A minibinder against a Terriglobus roseus response regulator

The surface this binder covers is a mostly helical patch where nonpolar side chains lie among small polar ones. It belongs to a Terriglobus roseus response regulator with CheY-like receiver, AAA-type ATPase and DNA-binding domains, and the sequence shown may be just one domain.

Target: MQFTGVRAFVVDDDVIVASTLAAILRLHGFAVRYYIDPTEALADALVDPPNLLVSDVIMPILSGIDLALQIKALCPDCKILLFSGQADTVDFVQDAQRVDANLHIMPKPMKPSMLLEVISQKLMQN

Starting binder, 75 residues: SMSKEEKVAKAIKDFLEKNKDKLSKKEQKKITNFILKDLDGFLDNAVDFVFDLGLDDEKRELLLKLFGIIAEILQ

Predicted structure:
Amino acid sequence: MQFTGVRAFVVDDDVIVASTLAAILRLHGFAVRYYIDPTEALADALVDPPNLLVSDVIMPILSGIDLALQIKALCPDCKILLFSGQADTVDFVQDAQRVDANLHIMPKPMKPSMLLEVISQKLMQN
Amino acid sequence: SMSKEEKVAKAIKDFLEKNKDKLSKKEQKKITNFILKDLDGFLDNAVDFVFDLGLDDEKRELLLKLFGIIAEILQ
């Protein structure tokens, strides 16, 4: 189990995406909770923040960028990986990175093998 | 002695037989073909496959459990 002991939140308003990705991360040793409601992910992070957030950017009510910024405020060392097919505008990314340069936005479609490679690199960063 | 391909095929058969009342024969065939088509890379297509298959929550959890069993054999 490559990532044993790493707690991850997976957030996507599509239950199939969230649950399937969470299961794949668990196969690699992550202790994963998934959420289709980003406000529930944030409420849980207030109690016990994750080491890793993997989130869609575009979601109703609370965007993945806003979720990530609030979780980083709770846990500055949390690693953030965001996915979007529609939030690839330079302004959207630049605004998020002005607050925290460690935000990483990747395009969809997501391949789990590529996701795991990026996660491995981010967790090796100090 | 069995190859990894033979171990995977047997594990799929045993799992689906144990759960035969929970998945249709059409679903079972699709799942078997999906995994055996690309043993090294099927997980990269798993999100799209699960989405396209249109399973309810119970069936989806069952499929994800099978993926875990197969991944363990292949490690």
């Amino acid at each position: 189990m490559q990532f044993t002991g790493v707690r991850a939140f997976v957030v996507d308003d599509d239950v199939i995406v969230a649950s399937t990705l969470a299961a794949i991360l668990r196969l690699h040793g992550f202790a994963v909770r998934y959420y289709i409601d980003p406000t529930e992910a944030l409420a849980d992070a207030l109690v016990d923040p994750p080491n890793l957030l993997v989130s869609d950017v575009i979601m109703p009510i609370l965007s993945g960028i806003d979720l990530a910024l609030q979780i980083k405020a709770l846990c500055p060392d949390c690693k953030i990986l965001l996915f979007s097919g529609q939030a690839d505008t330079v302004d959207f990314v630049q605004d998020a990175q002005r607050v925290d340069a460690n935000l990483h936005i990747m395009p969809k479609p997501m391949k789990p093998s590529m996701l795991l490679e990026v996660i491995s690199q981010k967790l090796m960063q100090n | 002695s069995m190859s990894k391909e033979e171990k995977v095929a047997k594990a799929i058969k045993d799992f689906l037989e144990k759960n035969k009342d929970k998945l249709s024969k059409k679903e079972q065939k699709k799942i078997t073909n999906f995994i055996l088509k690309d043993l090294d890379g099927f997980l990269d297509n798993a999100v799209d496959f699960v989405f396209d298959l249109g399973l309810d929550d119970e069936k989806r959890e069952l499929l994800l459990k099978l993926f875990g069993i197969i991944a363990e054999i292949l490690q």

All structures and binding outcomes here are computed estimates, and none has been measured. Every change is in the binder, and each mutant is built on and compared with the reference, the best design so far.

What does p.Asn45Asp + p.Val47Ile do? Both sit in binder helix 3, where Asn45 has no steady target contact and Val47 rests on target Val17 and Thr20.

Prediction: The pair is predicted to be helpful, and the mutant becomes the reference. Ile47 keeps the same partners, while Asp45 makes no lasting contact. Isoleucine's extra carbon may fill the space better, but neither change is tested alone.

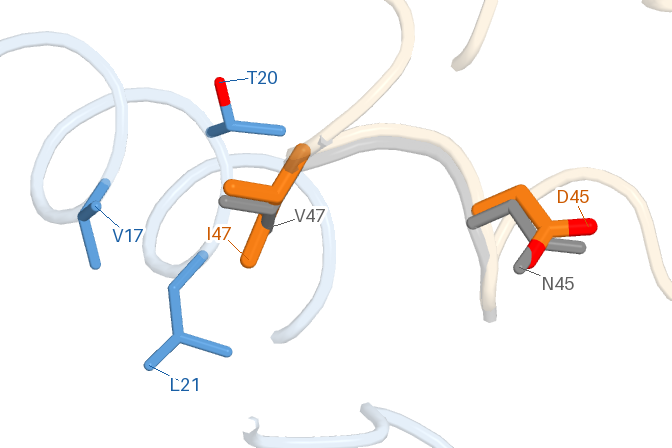
Changes p.Asn45Asp + p.Val47Ile near target Val17, Thr20 and Leu21, with old side chains gray, new ones orange and target residues blue. Each close-up shows one of several predicted models, with close polar atoms joined by dashes; the description keeps to bonds found in a majority of the models.

How does p.Arg60Lys + p.Ala71Phe fare? In binder helix 4, Arg60 hydrogen-bonds to target Ser19, and Ala71 lies against target Leu27.

Prediction: These changes are predicted to destabilize the complex greatly, leaving no reliable binding arrangement. Lysine keeps the charge but has less reach, and phenylalanine may crowd Leu27. Either could be responsible.

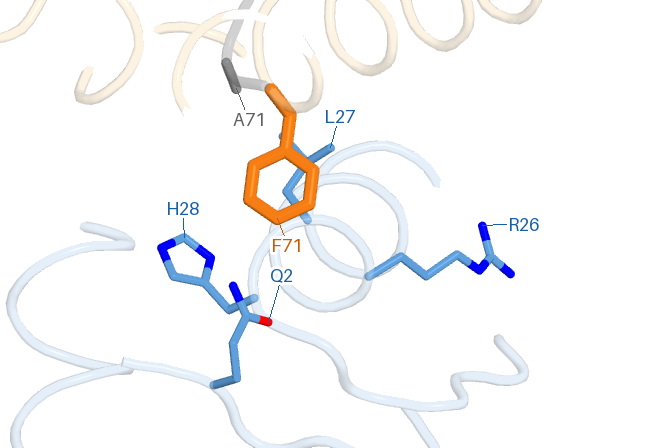
Change p.Ala71Phe, overlaid on the reference near target Arg26, Leu27 and His28.

What follows from p.Ala46Val + p.Ile47Glu? In helix 3, Ala46 only grazes target Thr20 and Ile24, while Ile47 sits on target Val17 and Thr20.

Prediction: The combination is predicted to be very harmful, and the binder cannot be placed with confidence. Burying a charge against Val17 is a likely cost, though the bulkier Val46 may contribute.

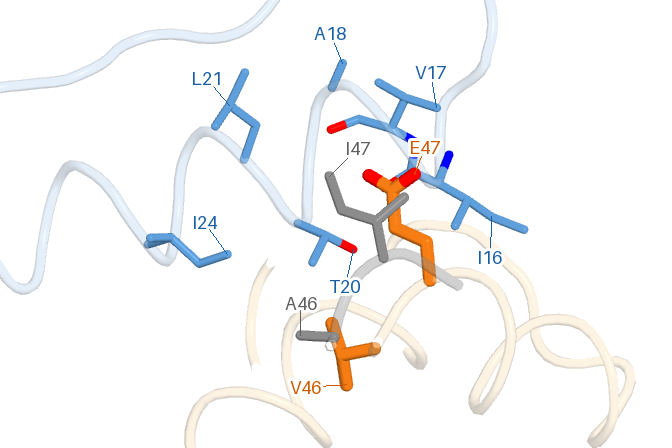
Changes p.Ala46Val + p.Ile47Glu, overlaid on the reference near target Val17, Thr20 and Ile24.

What is the effect of p.Asp44Glu? Asp44, in helix 3, presses against target Pro112 and Ser113 and hydrogen-bonds to Ser113, including its backbone.

Prediction: This single change is predicted to destabilize the complex severely, and no dependable pose emerges. The charge is the same, so length probably matters: an extra methylene may carry the carboxylate past its hydrogen-bond partners.

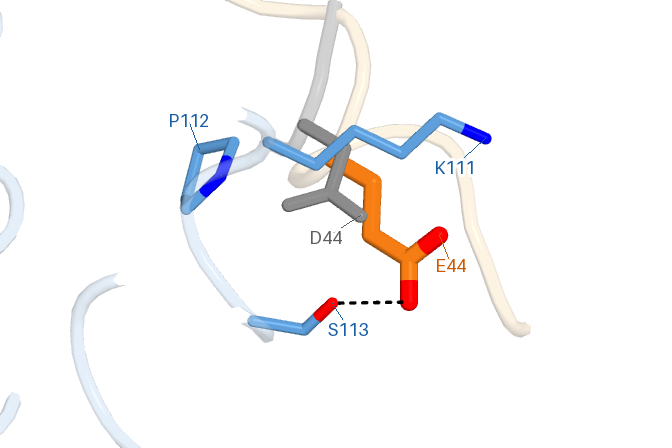
Change p.Asp44Glu beside target Lys111, Pro112 and Ser113.

And p.Ile47Thr? Binder Ile47 meets target Val17 and Thr20.

Prediction: Threonine is predicted to be highly harmful, with the binder's position left uncertain. It is nearly the shape of the original valine but has a hydroxyl in place of a methyl, which suggests that this spot needs a nonpolar side chain.

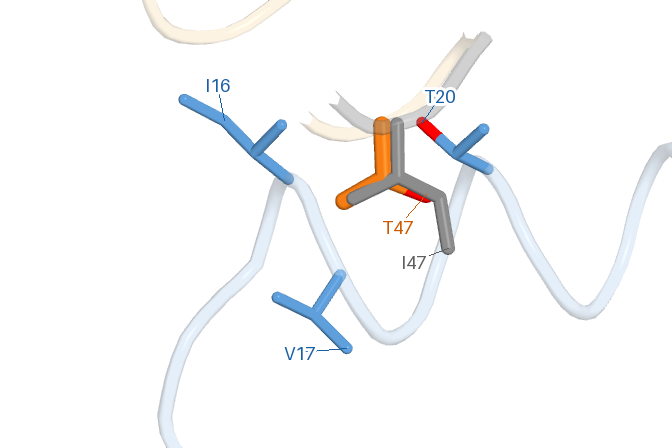
Change p.Ile47Thr beside target Ile16, Val17 and Thr20.

What happens with p.Arg60Asn + p.Phe67Ile? In helix 4, Arg60 bonds to target Ser19, and Phe67 brushes target Leu27.

Prediction: The mutant is predicted to destabilize the complex sharply and has no well-defined pose. Asparagine may be too short to reach Ser19, and losing the Phe67 ring could disturb the binder's own packing. The two effects cannot be separated.

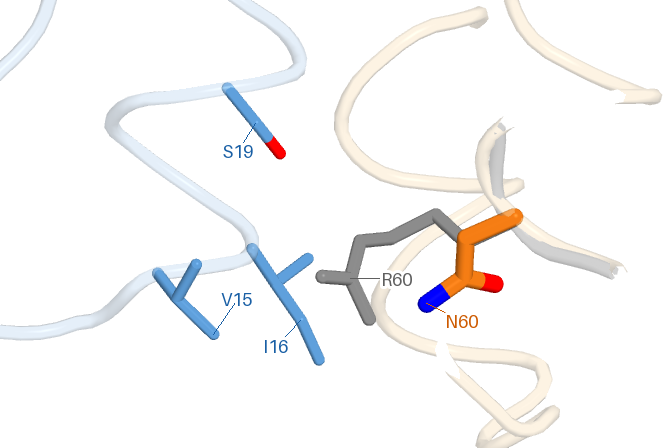
Change p.Arg60Asn, overlaid on the reference near target Val15, Ile16 and Ser19.

How does p.Asp44Pro + p.Ile47Leu compare? Binder Asp44 hydrogen-bonds to target Ser113, and Ile47 covers target Val17 and Thr20.

Prediction: Together they are predicted to be very harmful, giving no trustworthy model of the complex. Proline lacks the carboxylate and can distort a helix. That could be enough, so little is learned about leucine at 47.

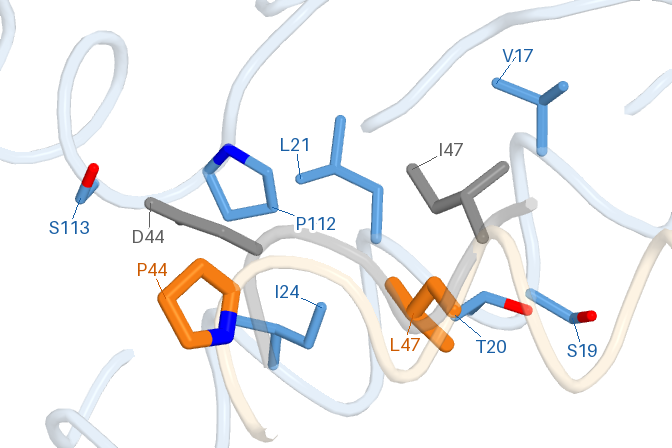
Changes p.Asp44Pro + p.Ile47Leu, overlaid on the reference near target Val17, Thr20, Pro112 and Ser113.

What about p.Asp44Met + p.Ala71Tyr? Binder Asp44 lies against target Pro112 and Ser113, and Ala71 against target Leu27.

Prediction: These too are predicted to destabilize the complex greatly, and the binder finds no clear seat. Methionine is a poor substitute for aspartate's hydrogen bonds, and tyrosine may be too big beside Leu27.

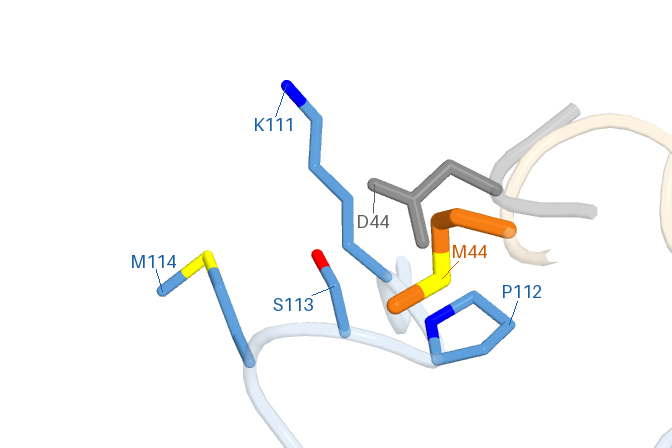
Change p.Asp44Met, overlaid on the reference near target Lys111, Pro112 and Ser113.

What does p.Asp44Ser + p.Val50Asn do? In helix 3, Asp44 bonds to target Ser113, and Val50 leans on target Ile16.

Prediction: The pairing is predicted to be strongly harmful, with no credible pose. Serine is shorter and uncharged, while asparagine would set a polar amide against a hydrocarbon side chain. Both are plausible costs.

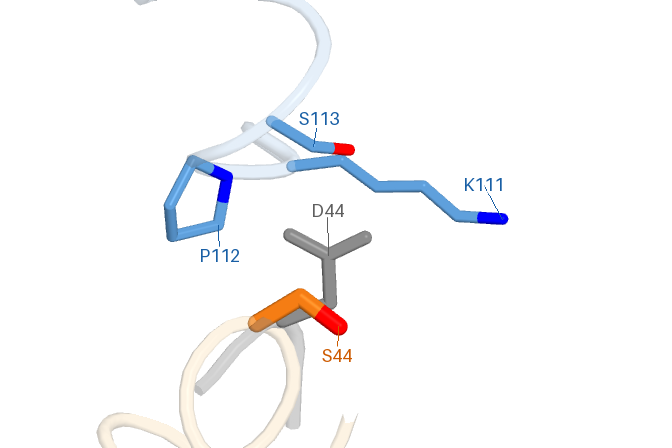
Change p.Asp44Ser, overlaid on the reference near target Lys111, Pro112 and Ser113.

What is the effect of p.Val50Ile? Binder Val50 contacts target Ile16.

Prediction: Isoleucine is predicted to stabilize the complex, and this mutant is the new reference. Ile50 reaches target Thr20 as well as Ile16. Elsewhere, binder Leu43 gains packing on target Ile24, Ile47 on Leu21, and Arg60 on Ile16. A slightly larger nonpolar group seems to seat the whole face more snugly.

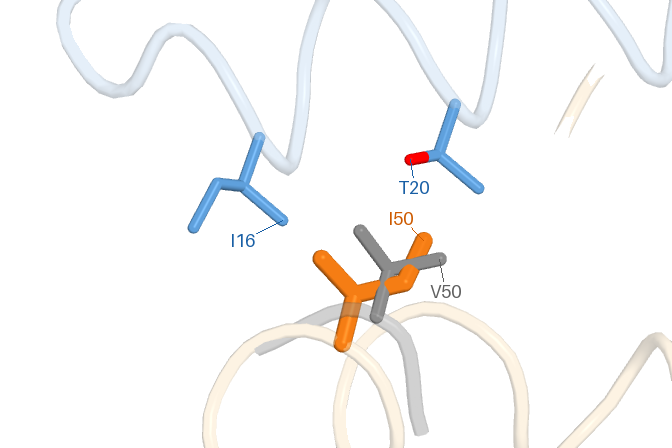
Change p.Val50Ile beside target Ile16 and Thr20.

How does p.Leu43Phe + p.Phe51Asp fare? In helix 3, Leu43 touches target Ile24, and Phe51 spans target Asp14, Ile16 and Val17.

Prediction: The two are predicted to be very harmful, and the binding arrangement becomes unreliable. Asp51 would replace a nonpolar ring with a negative charge close to Asp14, a likely repulsion. Phe43 may also fit poorly.

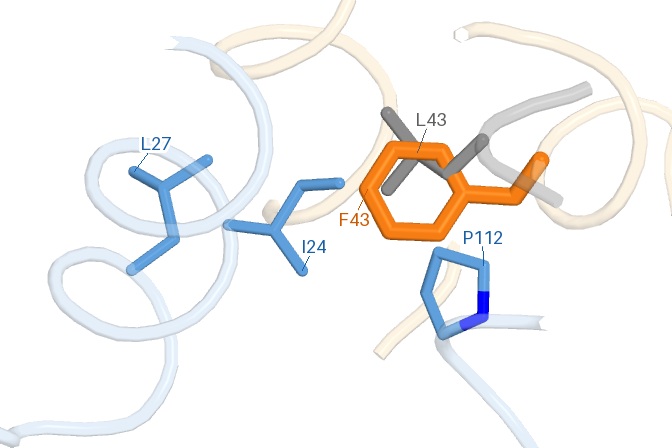
Change p.Leu43Phe beside target Ile24, Leu27 and Pro112.

What follows from p.Leu64Tyr + p.Ile70Val? In helix 4, Leu64 lies on target Ser19, Thr20 and Ala23, while Ile70 has no steady target contact.

Prediction: This pair is predicted to stabilize the complex greatly, and both changes enter the reference. Tyr64 keeps leucine's packing partners and adds hydrogen bonds to Ser19 and Thr20, including the Thr20 backbone. Val70 makes no lasting contact. A ring tipped with a hydroxyl suits this partly polar stretch, so tyrosine is the likelier cause, though it is not tested alone.

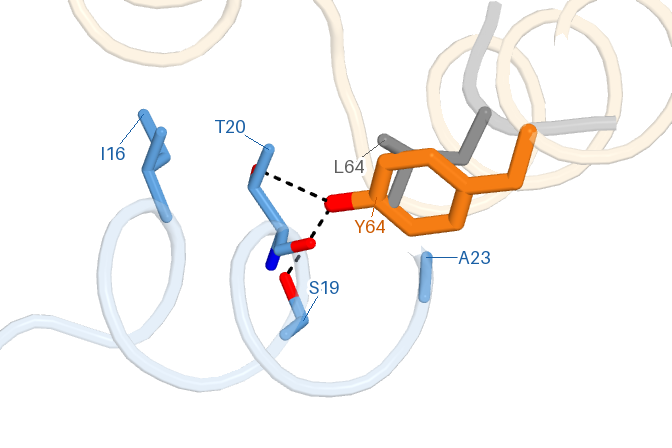
Change p.Leu64Tyr beside target Ile16, Ser19, Thr20 and Ala23.

What happens with p.Phe51Asp + p.Ala71Phe? Binder Phe51 covers target Asp14, Ile16 and Val17, and Ala71 now only skims target Leu27.

Prediction: Severe harm is predicted, with no convincing placement of the binder. Repulsion from Asp14 and crowding near Leu27 are again plausible, but neither is isolated.

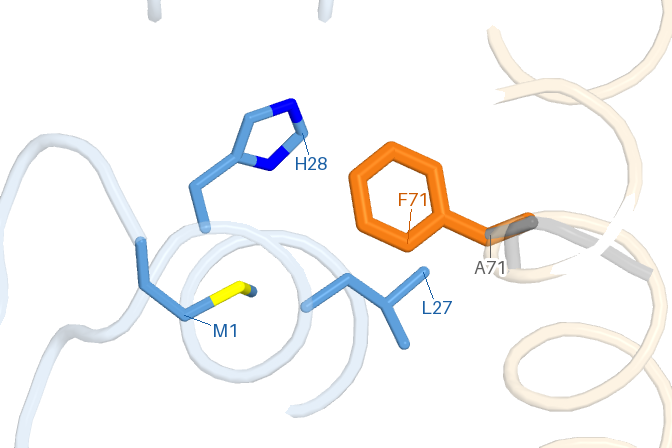
Change p.Ala71Phe, overlaid on the reference near target Leu27 and His28.

And p.Leu43Lys? Binder Leu43 now nestles against target Ile24 and Leu27.

Prediction: Lysine is predicted to destabilize the complex greatly, leaving the pose unresolved. These nonpolar neighbors probably cannot compensate a charged group for the water it loses.

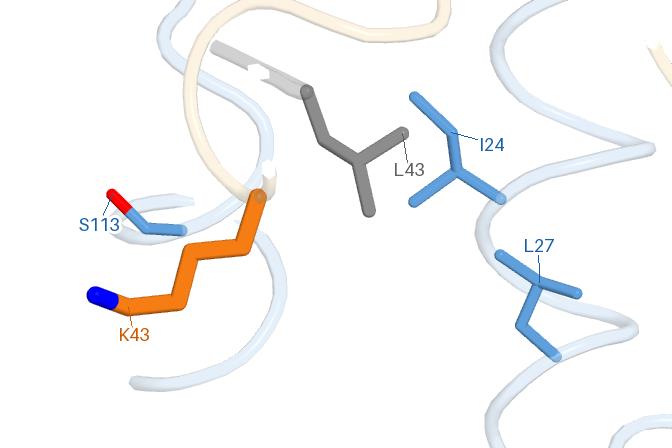
Change p.Leu43Lys, overlaid on the reference near target Ile24, Leu27 and Ser113.

How does p.Leu43Lys + p.Phe67Met compare? Binder Leu43 contacts target Ile24 and Leu27, and Phe67 lightly touches Leu27.

Prediction: This mutant is also predicted to be very harmful. The binder adopts a different pose, in which Lys43 keeps Leu27 but loses Ile24, and Met67 grazes target Thr20 and Pro112. Methionine apparently does not offset the lysine.

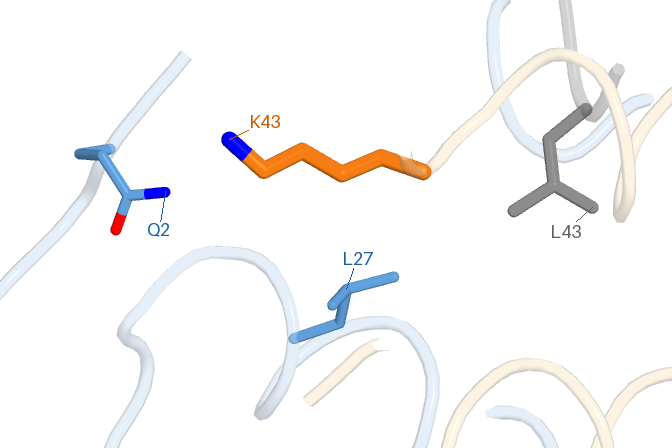
Change p.Leu43Lys near target Gln2 and Leu27, with the reference binder overlaid on the mutant.

What does p.Phe51Tyr + p.Arg60Glu do? Binder Phe51 rests on target Asp14, Ile16 and Val17, while Arg60 lies along Ile16 and bonds to Ser19.

Prediction: The changes are predicted to destabilize the complex markedly, so the reference stands. Tyr51 hydrogen-bonds to Asp14 and keeps Ile16 but loses Val17. Glu60 loses Ser19 and hardly reaches Ile16. Binder Tyr64 also gives up its packing on Ser19 and its bond to the Thr20 backbone. These losses seem to outweigh the new bond, though neither change can be singled out.

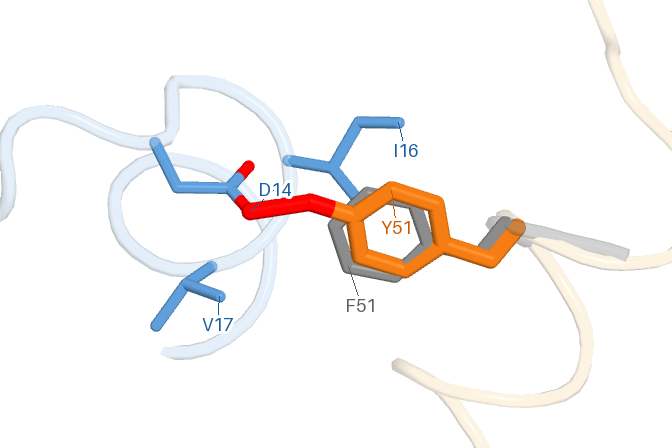
Change p.Phe51Tyr beside target Asp14, Ile16 and Val17.

The best design overall carries p.Asn45Asp + p.Val47Ile + p.Val50Ile + p.Leu64Tyr + p.Ile70Val. It is predicted to form a far more stable complex than the starting binder, with a confidently modelled interface.

Final binder: SMSKEEKVAKAIKDFLEKNKDKLSKKEQKKITNFILKDLDGFLDDAIDFIFDLGLDDEKRELLYKLFGIVAEILQ

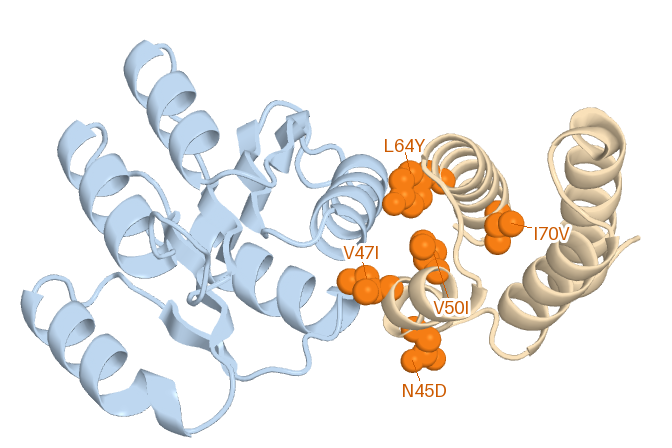
The final complex, with the target pale blue, the binder pale orange and side chains that differ from the start as orange spheres.

Against this target, the predictions favor a nonpolar face on binder helix 3: Leu43 on target Ile24 and Leu27, Ile47 on Val17, Thr20 and Leu21, Ile50 on Ile16 and Thr20, and Phe51 on Asp14, Ile16 and Val17. Beside that face they favor aspartate at 44, bonded to target Ser113, where even glutamate is predicted to be harmful. On helix 4 they favor side chains that both pack and hydrogen-bond: Arg60 at target Ile16 and Ser19, and Tyr64 at Ser19, Thr20 and Ala23.

The clearest things to avoid are charge at binder position 43, polarity at 47 and extra length at 44. Polar residues at 50 or 51, replacements for Arg60 or Phe67, and aromatic rings at 71 are also disfavored, but that evidence is weaker because each comes paired with another change.